# Side-chain changes in a minibinder against Klebsiella PilZ

The binder covered a surface of the Klebsiella pilus assembly protein PilZ formed mainly by β-strands, together with a short helical segment and nearby loops. Tyrosine, leucine and methionine side chains gave this surface a hydrophobic patch, accompanied by acidic, basic and neutral polar residues. All structures were computed, and every reported effect rested on a prediction of the interface rather than on a measurement.

Target sequence: MQVVQRRRDPRFRLRHEHDFYCRGRHKNGENYLFDIKDISDGGCALMTRTPNLKFLSHNALLKNAVLMLAEYGEITIDLVVKNVIVITLDDANEESESYYQISCQFKFRHLDDQRRIEKILLDLILEAKRKKRI

Starting binder sequence: SSEEVKEEVFKLIKEADQEIIKEKGGKEQNPKDPKTRKDIKYLVAMALVKFSNENPGISDEQISEAWSEVSEAFDEAYEEFVKEKEAEQQ

Backbone model:
Amino acid sequence: MQVVQRRRDPRFRLRHEHDFYCRGRHKNGENYLFDIKDISDGGCALMTRTPNLKFLSHNALLKNAVLMLAEYGEITIDLVVKNVIVITLDDANEESESYYQISCQFKFRHLDDQRRIEKILLDLILEAKRKKRI
Amino acid sequence: SSEEVKEEVFKLIKEADQEIIKEKGGKEQNPKDPKTRKDIKYLVAMALVKFSNENPGISDEQISEAWSEVSEAFDEAYEEFVKEKEAEQQ
Repeated sequence: MQVVQRRRDPRFRLRHEHDFYCRGRHKNGENYLFDIKDISDGGCALMTRTPNLKFLSHNALLKNAVLMLAEYGEITIDLVVKNVIVITLDDANEESESYYQISCQFKFRHLDDQRRIEKILLDLILEAKRKKRI
Repeated sequence: SSEEVKEEVFKLIKEADQEIIKEKGGKEQNPKDPKTRKDIKYLVAMALVKFSNENPGISDEQISEAWSEVSEAFDEAYEEFVKEKEAEQQ
């Protein structure tokens, strides 16, 4: 039984050619930089090999995080951490690589930022469809 | 100047490449592989983060400007890095 009140926005999986990052500063003054793995209207998945897990507990707030969205510019936003998991890439033939995936929800500071993300997502989706043409 | 930023980014690319090679036991990476390019770009970006940690007086606006300059210069600097690596393999 599906709960009708929950909306599932499509996640756009970013590829290597997308240069999207998330930077910010923890309360102890330590700066961080994460890759953005995917993005949707309501959140994103971040990647790092070197998390400071002390600051990434469930529902932790990453205040004033900066999404650096390449040609689309920057958006300052609060992120709510929902989950942190370890992803291991053992399927690589010779080398095991692992990273932390940090699932976040957006906490919009301004409605204009929400509209910006929606427009950027639409543009990314349309560009991806154009590239799939034969 | 944009040319000075490109030269600095080129040096950082070469340093990042050497760091990756060292981490992988001396194995040369294919610079045309998009994963390699992404890994190098990440290390270049982390150098900027390290710089900001070492200079706490730098404002968020200054970091954002530096990031924009580095990002704009990266594509050209990386193309030159690929050409240099190809010439070395000849």

The 90-residue binder engaged PilZ chiefly through its second helix, with support from the first and third. Every change below was made in the binder, and each design was compared with the template, meaning the best design up to that point.

## 1. p.Asn53Asp

The change p.Asn53Asp was predicted to impair binding. In helix 2, binder Asn53 had rested against target Asn31 and hydrogen-bonded to both its side chain and its backbone. The variant could not be placed reliably. Aspartate has a similar shape but lacks the amide donor, which may explain the loss. The starting design remained the template.

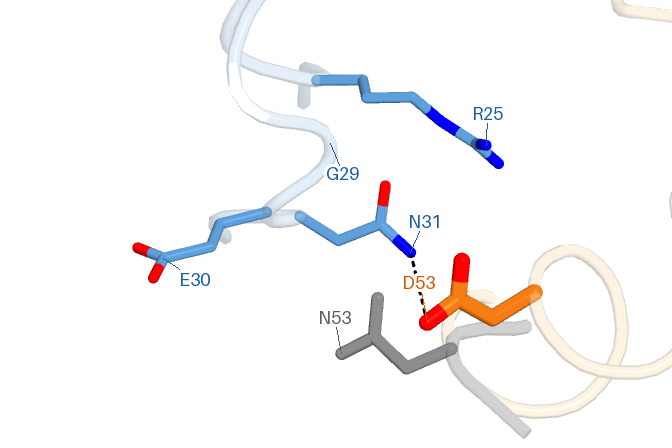
The p.Asn53Asp change near target Arg25, Glu30 and Asn31, with the old side chain in gray, the new one in orange and target residues in blue. The close-ups each come from a single predicted structure, whose polar contacts are dashed; the description keeps to bonds found in a majority of the models.

## 2. p.Lys24Tyr and p.Lys38Leu

When p.Lys24Tyr and p.Lys38Leu were introduced, predicted affinity fell. Binder Lys24 had formed salt bridges with target Glu95 and Glu97, while binder Lys38 had paired with target Asp35 and bonded to the backbone of target His18. No dependable pose emerged. Removing two positive charges from acidic surroundings was a plausible cause, and the pair was discarded.

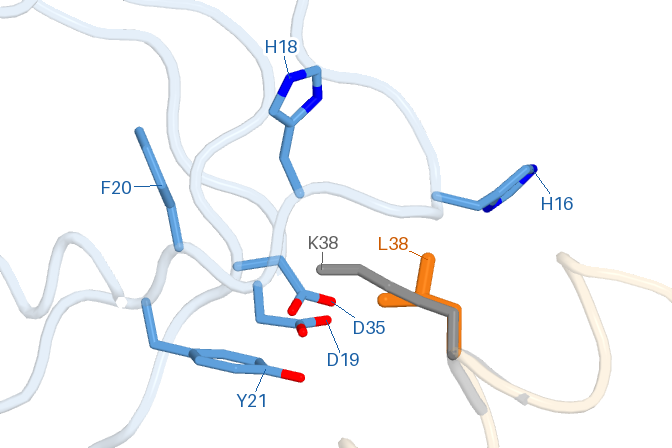
The p.Lys38Leu change, overlaid on the earlier pose, with target His16, His18 and Asp35.

## 3. p.Asp60Trp

With p.Asp60Trp, the modelled hold on the target was essentially unchanged. In helix 3, binder Asp60 had formed a salt bridge with target Arg25; the tryptophan instead lay against target Gly24, Arg25 and Val66. Added packing may have offset the lost charge pair. The template kept its aspartate.

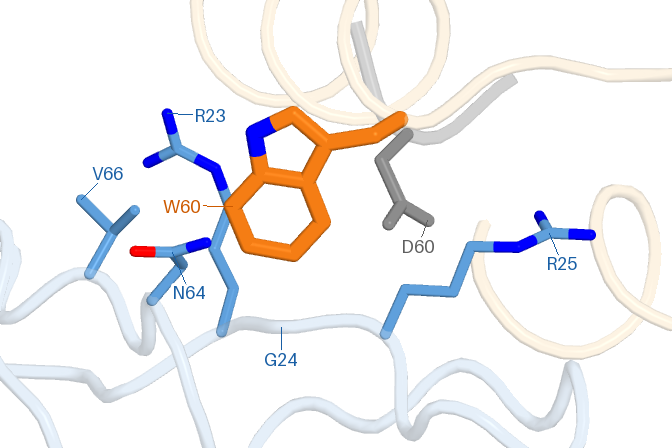
The p.Asp60Trp change beside target Gly24, Arg25 and Val66, with the old binder overlaid on the new pose.

## 4. p.Lys38Arg and p.Asn53Ile

Together, p.Lys38Arg and p.Asn53Ile were expected to impair binding. Arginine preserved the charge that had faced target Asp35, but an isoleucine side chain could not reproduce the hydrogen bonds to target Asn31. The pose was uncertain, and neither change could be blamed individually. Both were dropped.

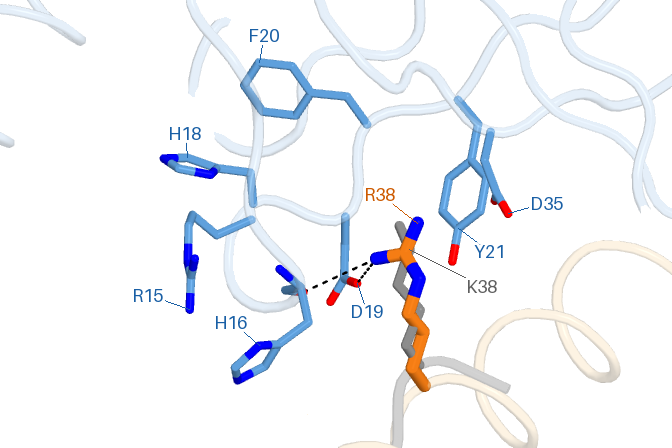
The p.Lys38Arg change among target His16, His18, Asp19 and Asp35.

## 5. p.Lys38Tyr and p.Tyr42Gly

Putting p.Lys38Tyr and p.Tyr42Gly into the binder lowered its computed affinity. The first removed the charge paired with target Asp35. The second removed a side chain that had touched target Leu33 and Asp35 and hydrogen-bonded to the leucine's backbone. Either loss could have mattered, but no trustworthy complex was obtained. The template stood.

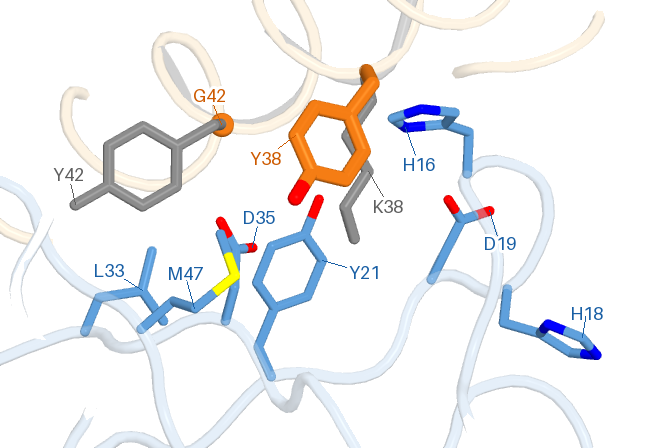
The p.Lys38Tyr and p.Tyr42Gly changes, overlaid on the earlier pose, with target His16, Tyr21, Leu33 and Asp35.

## 6. p.Asp39Arg and p.Ser52Leu

With p.Asp39Arg and p.Ser52Leu, the predicted hold tightened greatly. Binder Leu52 packed against target Asn31, to which the serine had hydrogen-bonded; even a polar residue offers surface for packing. Binder Asp39 had lacked a steady partner, and its replacement approached target Arg49, a meeting of like charges that did not readily explain a gain. Both helix 2 changes entered the template.

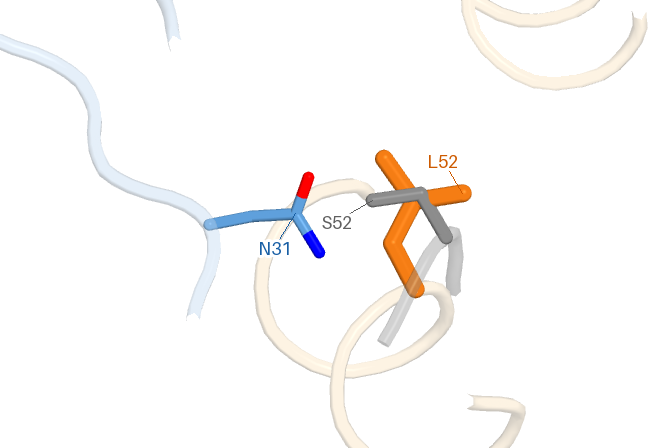
The p.Ser52Leu change beside target Asn31.

## 7. p.Asp33Lys and p.Ser64Asp

The combination of p.Asp33Lys and p.Ser64Asp was predicted to improve binding. Binder Ser64 had only grazed target Arg23 in the template, whereas the aspartate formed a salt bridge with it. Binder loop position 33 made no persistent contact before or after, although neighbouring Pro34 gained packing against target His16. The charge pair offered the most direct explanation but was not tested alone. Both changes were carried forward.

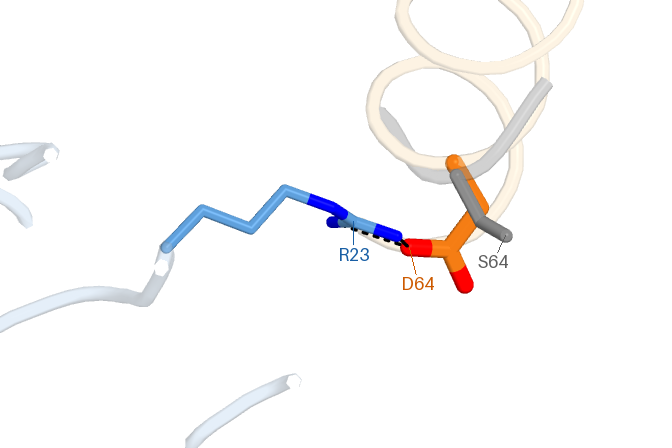
The p.Ser64Asp change beside target Arg23.

## 8. p.Arg37Trp and p.Ile63Val

When p.Arg37Trp and p.Ile63Val were introduced, modelled affinity fell sharply. Binder position 37 exchanged a salt bridge with target Asp19 for packing against target Ala70, while binder Val63 maintained contact with target Arg25. The binder shifted, and its Pro34 and Lys35 lost their contacts with the target helix bearing His16. This rearrangement may have contributed, and neither change was kept.

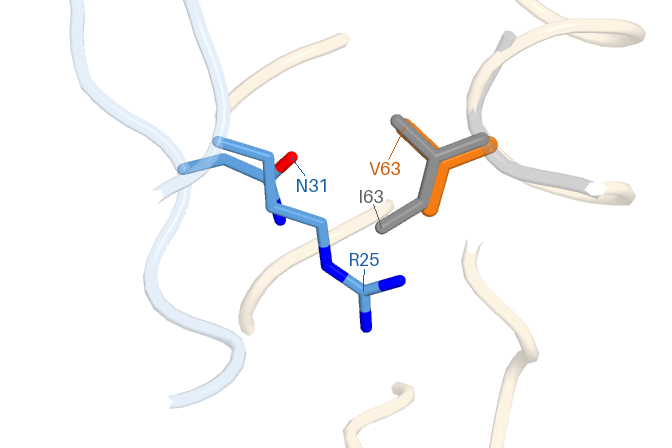
The p.Ile63Val change near target Arg25 and Asn31, with the old binder overlaid on the new pose.

## 9. p.Leu52Ile and p.Trp67Phe

With p.Leu52Ile and p.Trp67Phe, the computed hold loosened. Binder Ile52 scarcely reached target Asn31. Binder Trp67 had spanned target Arg23, Leu33 and Met68, and the smaller phenylalanine no longer met the leucine. Both conservative substitutions thus reduced local packing, a possible reason for the decline. The template was retained.

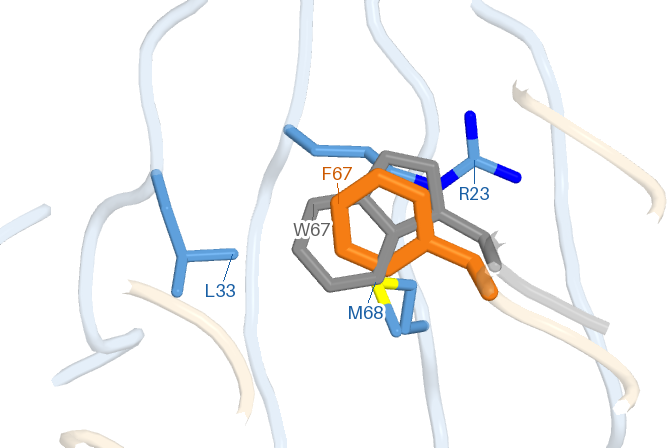
The p.Trp67Phe change with target Arg23, Leu33 and Met68.

## 10. p.Leu52Thr

On its own, p.Leu52Thr was predicted to impair binding severely. Threonine hydrogen-bonded to target Asn31, where leucine had packed. Taken with the serine and isoleucine designs, this suggested that leucine's nonpolar reach was worth more here than a hydrogen bond; leucine also suits a helix better than β-branched residues do. The change was rejected.

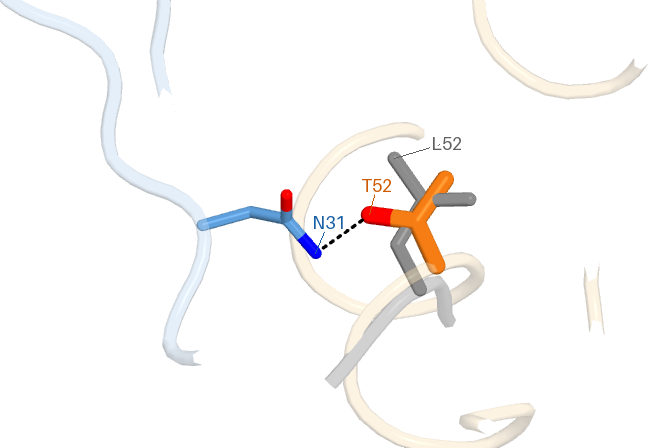
The p.Leu52Thr change beside target Asn31.

## 11. p.Trp67Glu

Introducing p.Trp67Glu caused a large drop in predicted affinity. The ring that had covered target Arg23, Leu33 and Met68 was gone, and the binder had no reliable placement. Although glutamate could in principle pair with the arginine, it was presumably a poor match for the two hydrophobic residues. Tryptophan stayed in the template.

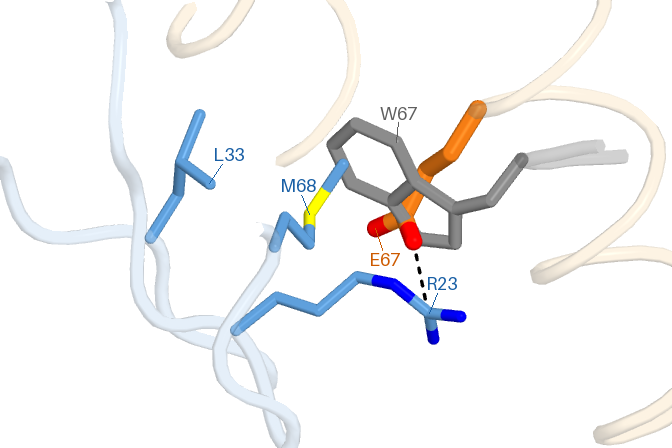
The p.Trp67Glu change with target Arg23, Leu33 and Met68.

## 12. p.Arg37Ala and p.Ile63Leu

With p.Arg37Ala and p.Ile63Leu, the hold on the target was expected to loosen. Binder Ala37 lost the salt bridge to target Asp19, while binder Leu63 still leaned on target Arg25. The missing charge pair was a likely cause, but both replacements of binder Arg37 had come with a change at position 63. This pair was set aside.

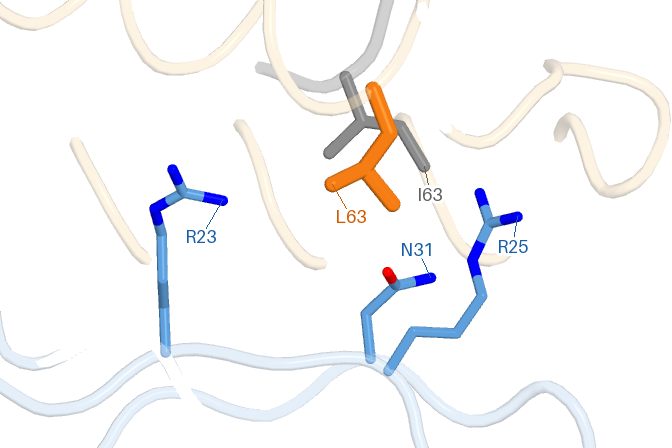
The p.Ile63Leu change near target Arg23, Arg25 and Asn31.

## 13. p.Ala45Gly

The change p.Ala45Gly improved modelled binding. Both alanine and glycine merely brushed target Leu33. Elsewhere, binder Val49 gained packing against target Tyr32, and binder Lys24 gained a salt bridge with target Glu97. Glycine usually destabilizes helices, but removing the methyl group may have let helix 2 settle better against the target strands. This design became the template.

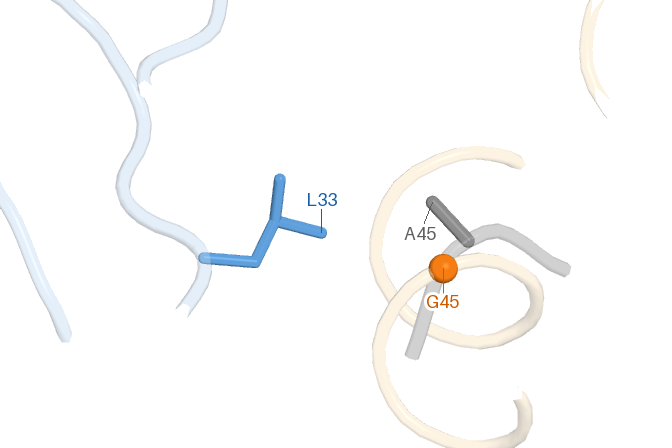
The p.Ala45Gly change beside target Leu33.

## 14. p.Gly45Asn and p.Val49Ala

When p.Gly45Asn and p.Val49Ala were put into the binder, computed affinity fell steeply. One added a polar side chain where glycine had faced target Leu33, and the other shortened a side chain that had contacted target Asn31 and Tyr32. Crowding and lost packing were both conceivable, but the pose was too uncertain to tell. Neither change was adopted.

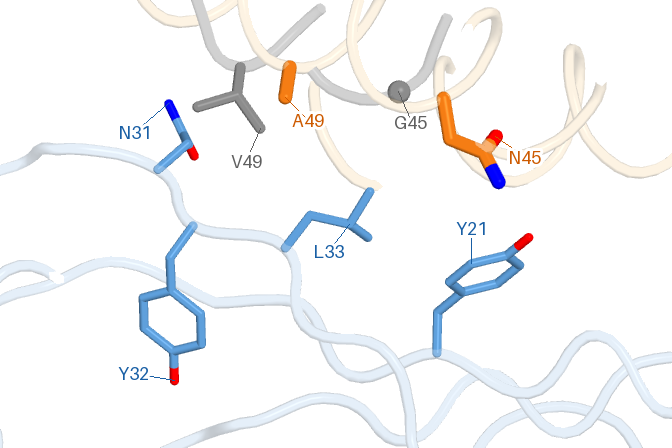
The p.Gly45Asn and p.Val49Ala changes with target Tyr21, Asn31, Tyr32 and Leu33.

## 15. p.Lys38Glu and p.Val49Met

With p.Lys38Glu and p.Val49Met, the predicted hold loosened greatly. Binder Glu38 hydrogen-bonded to target His16, but lost the lysine's bonds to target Phe20 and Tyr21 and put a negative charge beside target Asp35, its former salt-bridge partner. Binder Met49 added contact with target Leu33, while binder Leu52 left target Asn31. Repulsion seemed a likely contributor, though the methionine could not be excluded. The template stood.

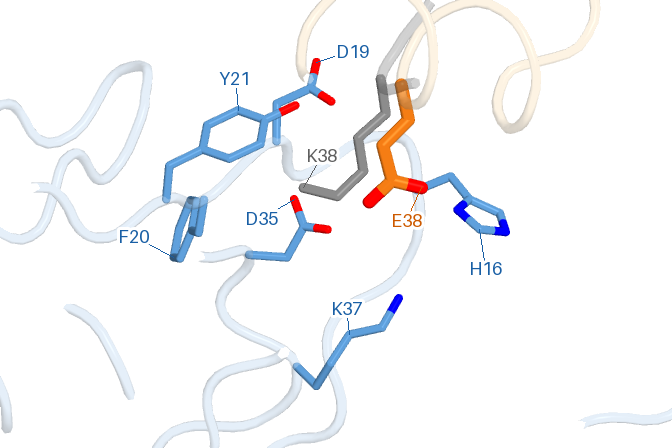
The p.Lys38Glu change among target His16, Phe20, Tyr21 and Asp35.

## 16. p.Lys35Ser and p.Gly45Trp

The pair p.Lys35Ser and p.Gly45Trp was expected to impair binding. Binder Ser35 kept little of the lysine's contact with target His16. Binder Trp45 packed against target Tyr21 and Leu33, but binder Lys24 and Lys38 lost their salt bridges to target Glu97 and Asp35, respectively. The bulky ring may have gained local contact at the expense of interactions farther away. Both changes were discarded.

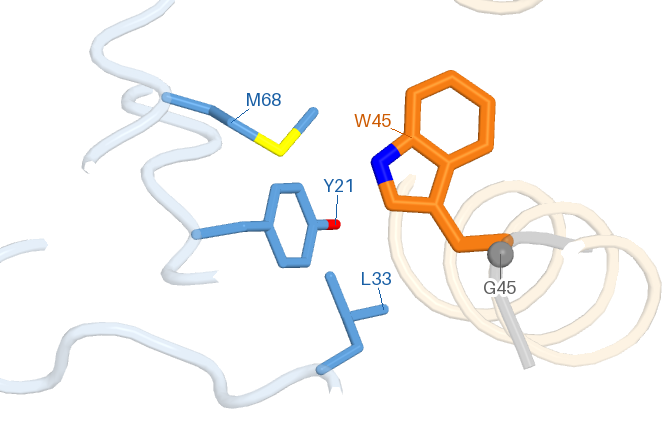
The p.Gly45Trp change with target Tyr21, Leu33 and Met68.

## 17. p.Arg39Asp and p.Gly45Ala

When p.Arg39Asp and p.Gly45Ala restored two starting residues, predicted affinity fell sharply. Binder Arg39 had packed against target Arg49 despite their like charges, whereas aspartate found no steady partner. Binder Ala45 still only skimmed target Leu33, but binder Pro34 parted from target His16 and Glu17, and binder Lys24 from target Glu97. The loss exceeded the earlier gain from glycine alone, suggesting that the arginine also contributed. Neither reversion was kept.

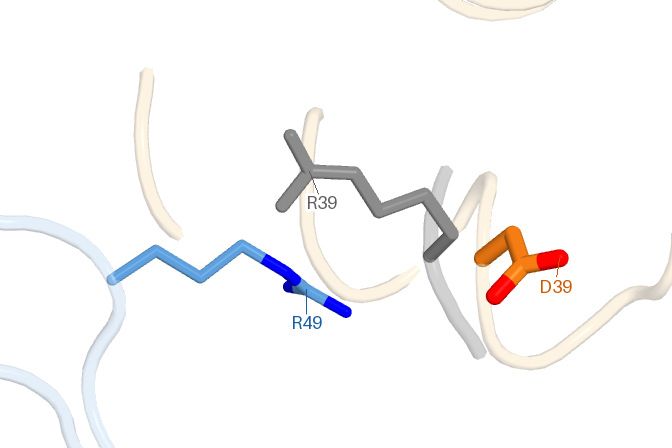
The p.Arg39Asp change beside target Arg49.

## 18. p.Tyr42Ile and p.Trp67Tyr

With p.Tyr42Ile and p.Trp67Tyr, the modelled hold was about the same. Binder Ile42 preserved packing against target Tyr21 and Leu33, and binder Tyr67 retained target Arg23 and Met68. Binder positions 46 and 67 lost contact with target Leu33, and binder Arg37 lost its salt bridge to target Asp19, so the contacts did not fully explain this tolerance. The template was retained.

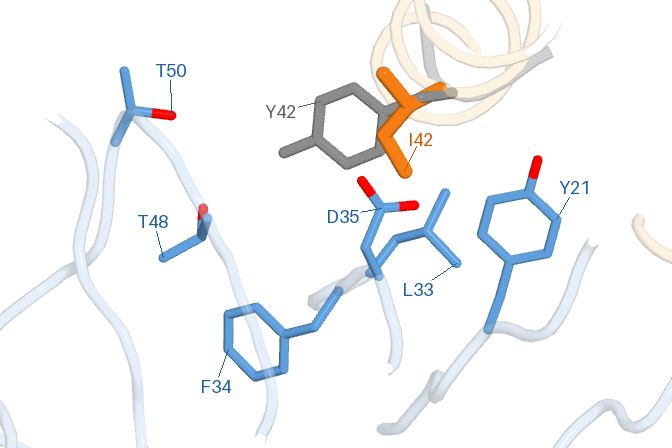
The p.Tyr42Ile change near target Tyr21, Leu33 and Asp35.

## 19. p.Lys35Ser

Alone, p.Lys35Ser was predicted to make little difference to binding. Serine rested against target His16 as lysine had, which pointed to p.Gly45Trp as the likelier source of the decline in design 16. The template kept its lysine.

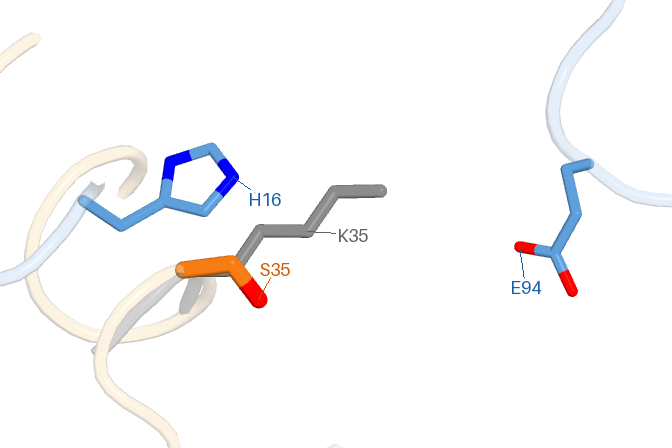
The p.Lys35Ser change with target His16 and Glu94.

## The best design and the preferences of PilZ

Design 13 was the best overall, with a confidently modelled interface and far better predicted binding than the start. It carried p.Asp33Lys, p.Asp39Arg, p.Ala45Gly, p.Ser52Leu and p.Ser64Asp.

Final binder sequence: SSEEVKEEVFKLIKEADQEIIKEKGGKEQNPKKPKTRKRIKYLVGMALVKFLNENPGISDEQIDEAWSEVSEAFDEAYEEFVKEKEAEQQ

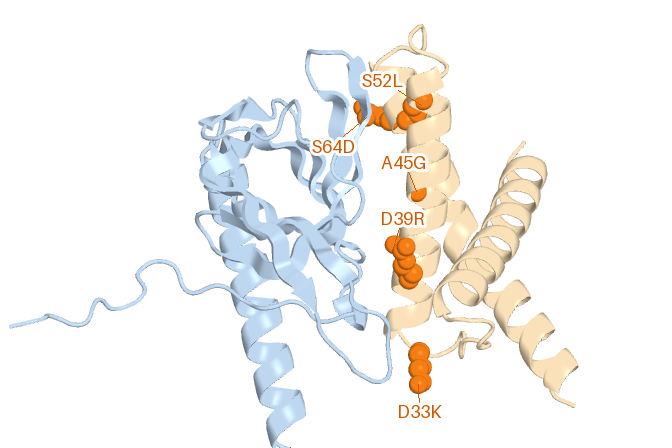
The final complex, with the target in pale blue, the binder in pale orange and side chains that differ from the start as orange spheres.

The predictions favored positive side chains at binder positions 37, 38 and 41, facing target Asp19 and Asp35, and at binder position 24, facing target Glu94 and Glu97, although none was varied alone. In helix 3, binder Asp64 and Asp60 complemented target Arg23 and Arg25, with tryptophan also tolerated at binder position 60. Binder Arg39 appeared preferable to aspartate beside target Arg49, an exception to simple charge matching.

Along the target strands, the favored binder had glycine at position 45 and hydrophobic side chains at 42, 46 and 49, covering target Tyr21, Tyr32 and Leu33. It engaged target Asn31 through packing from its Leu52 and hydrogen bonds from its Asn53, and laid an aromatic ring at position 67 across target Arg23 and Met68.

Single changes argued against threonine at binder position 52 and acidic residues at 53 or 67. With less certainty, paired changes suggested avoiding larger side chains at binder position 45 and the loss of positive charge at 37, 38 or 39.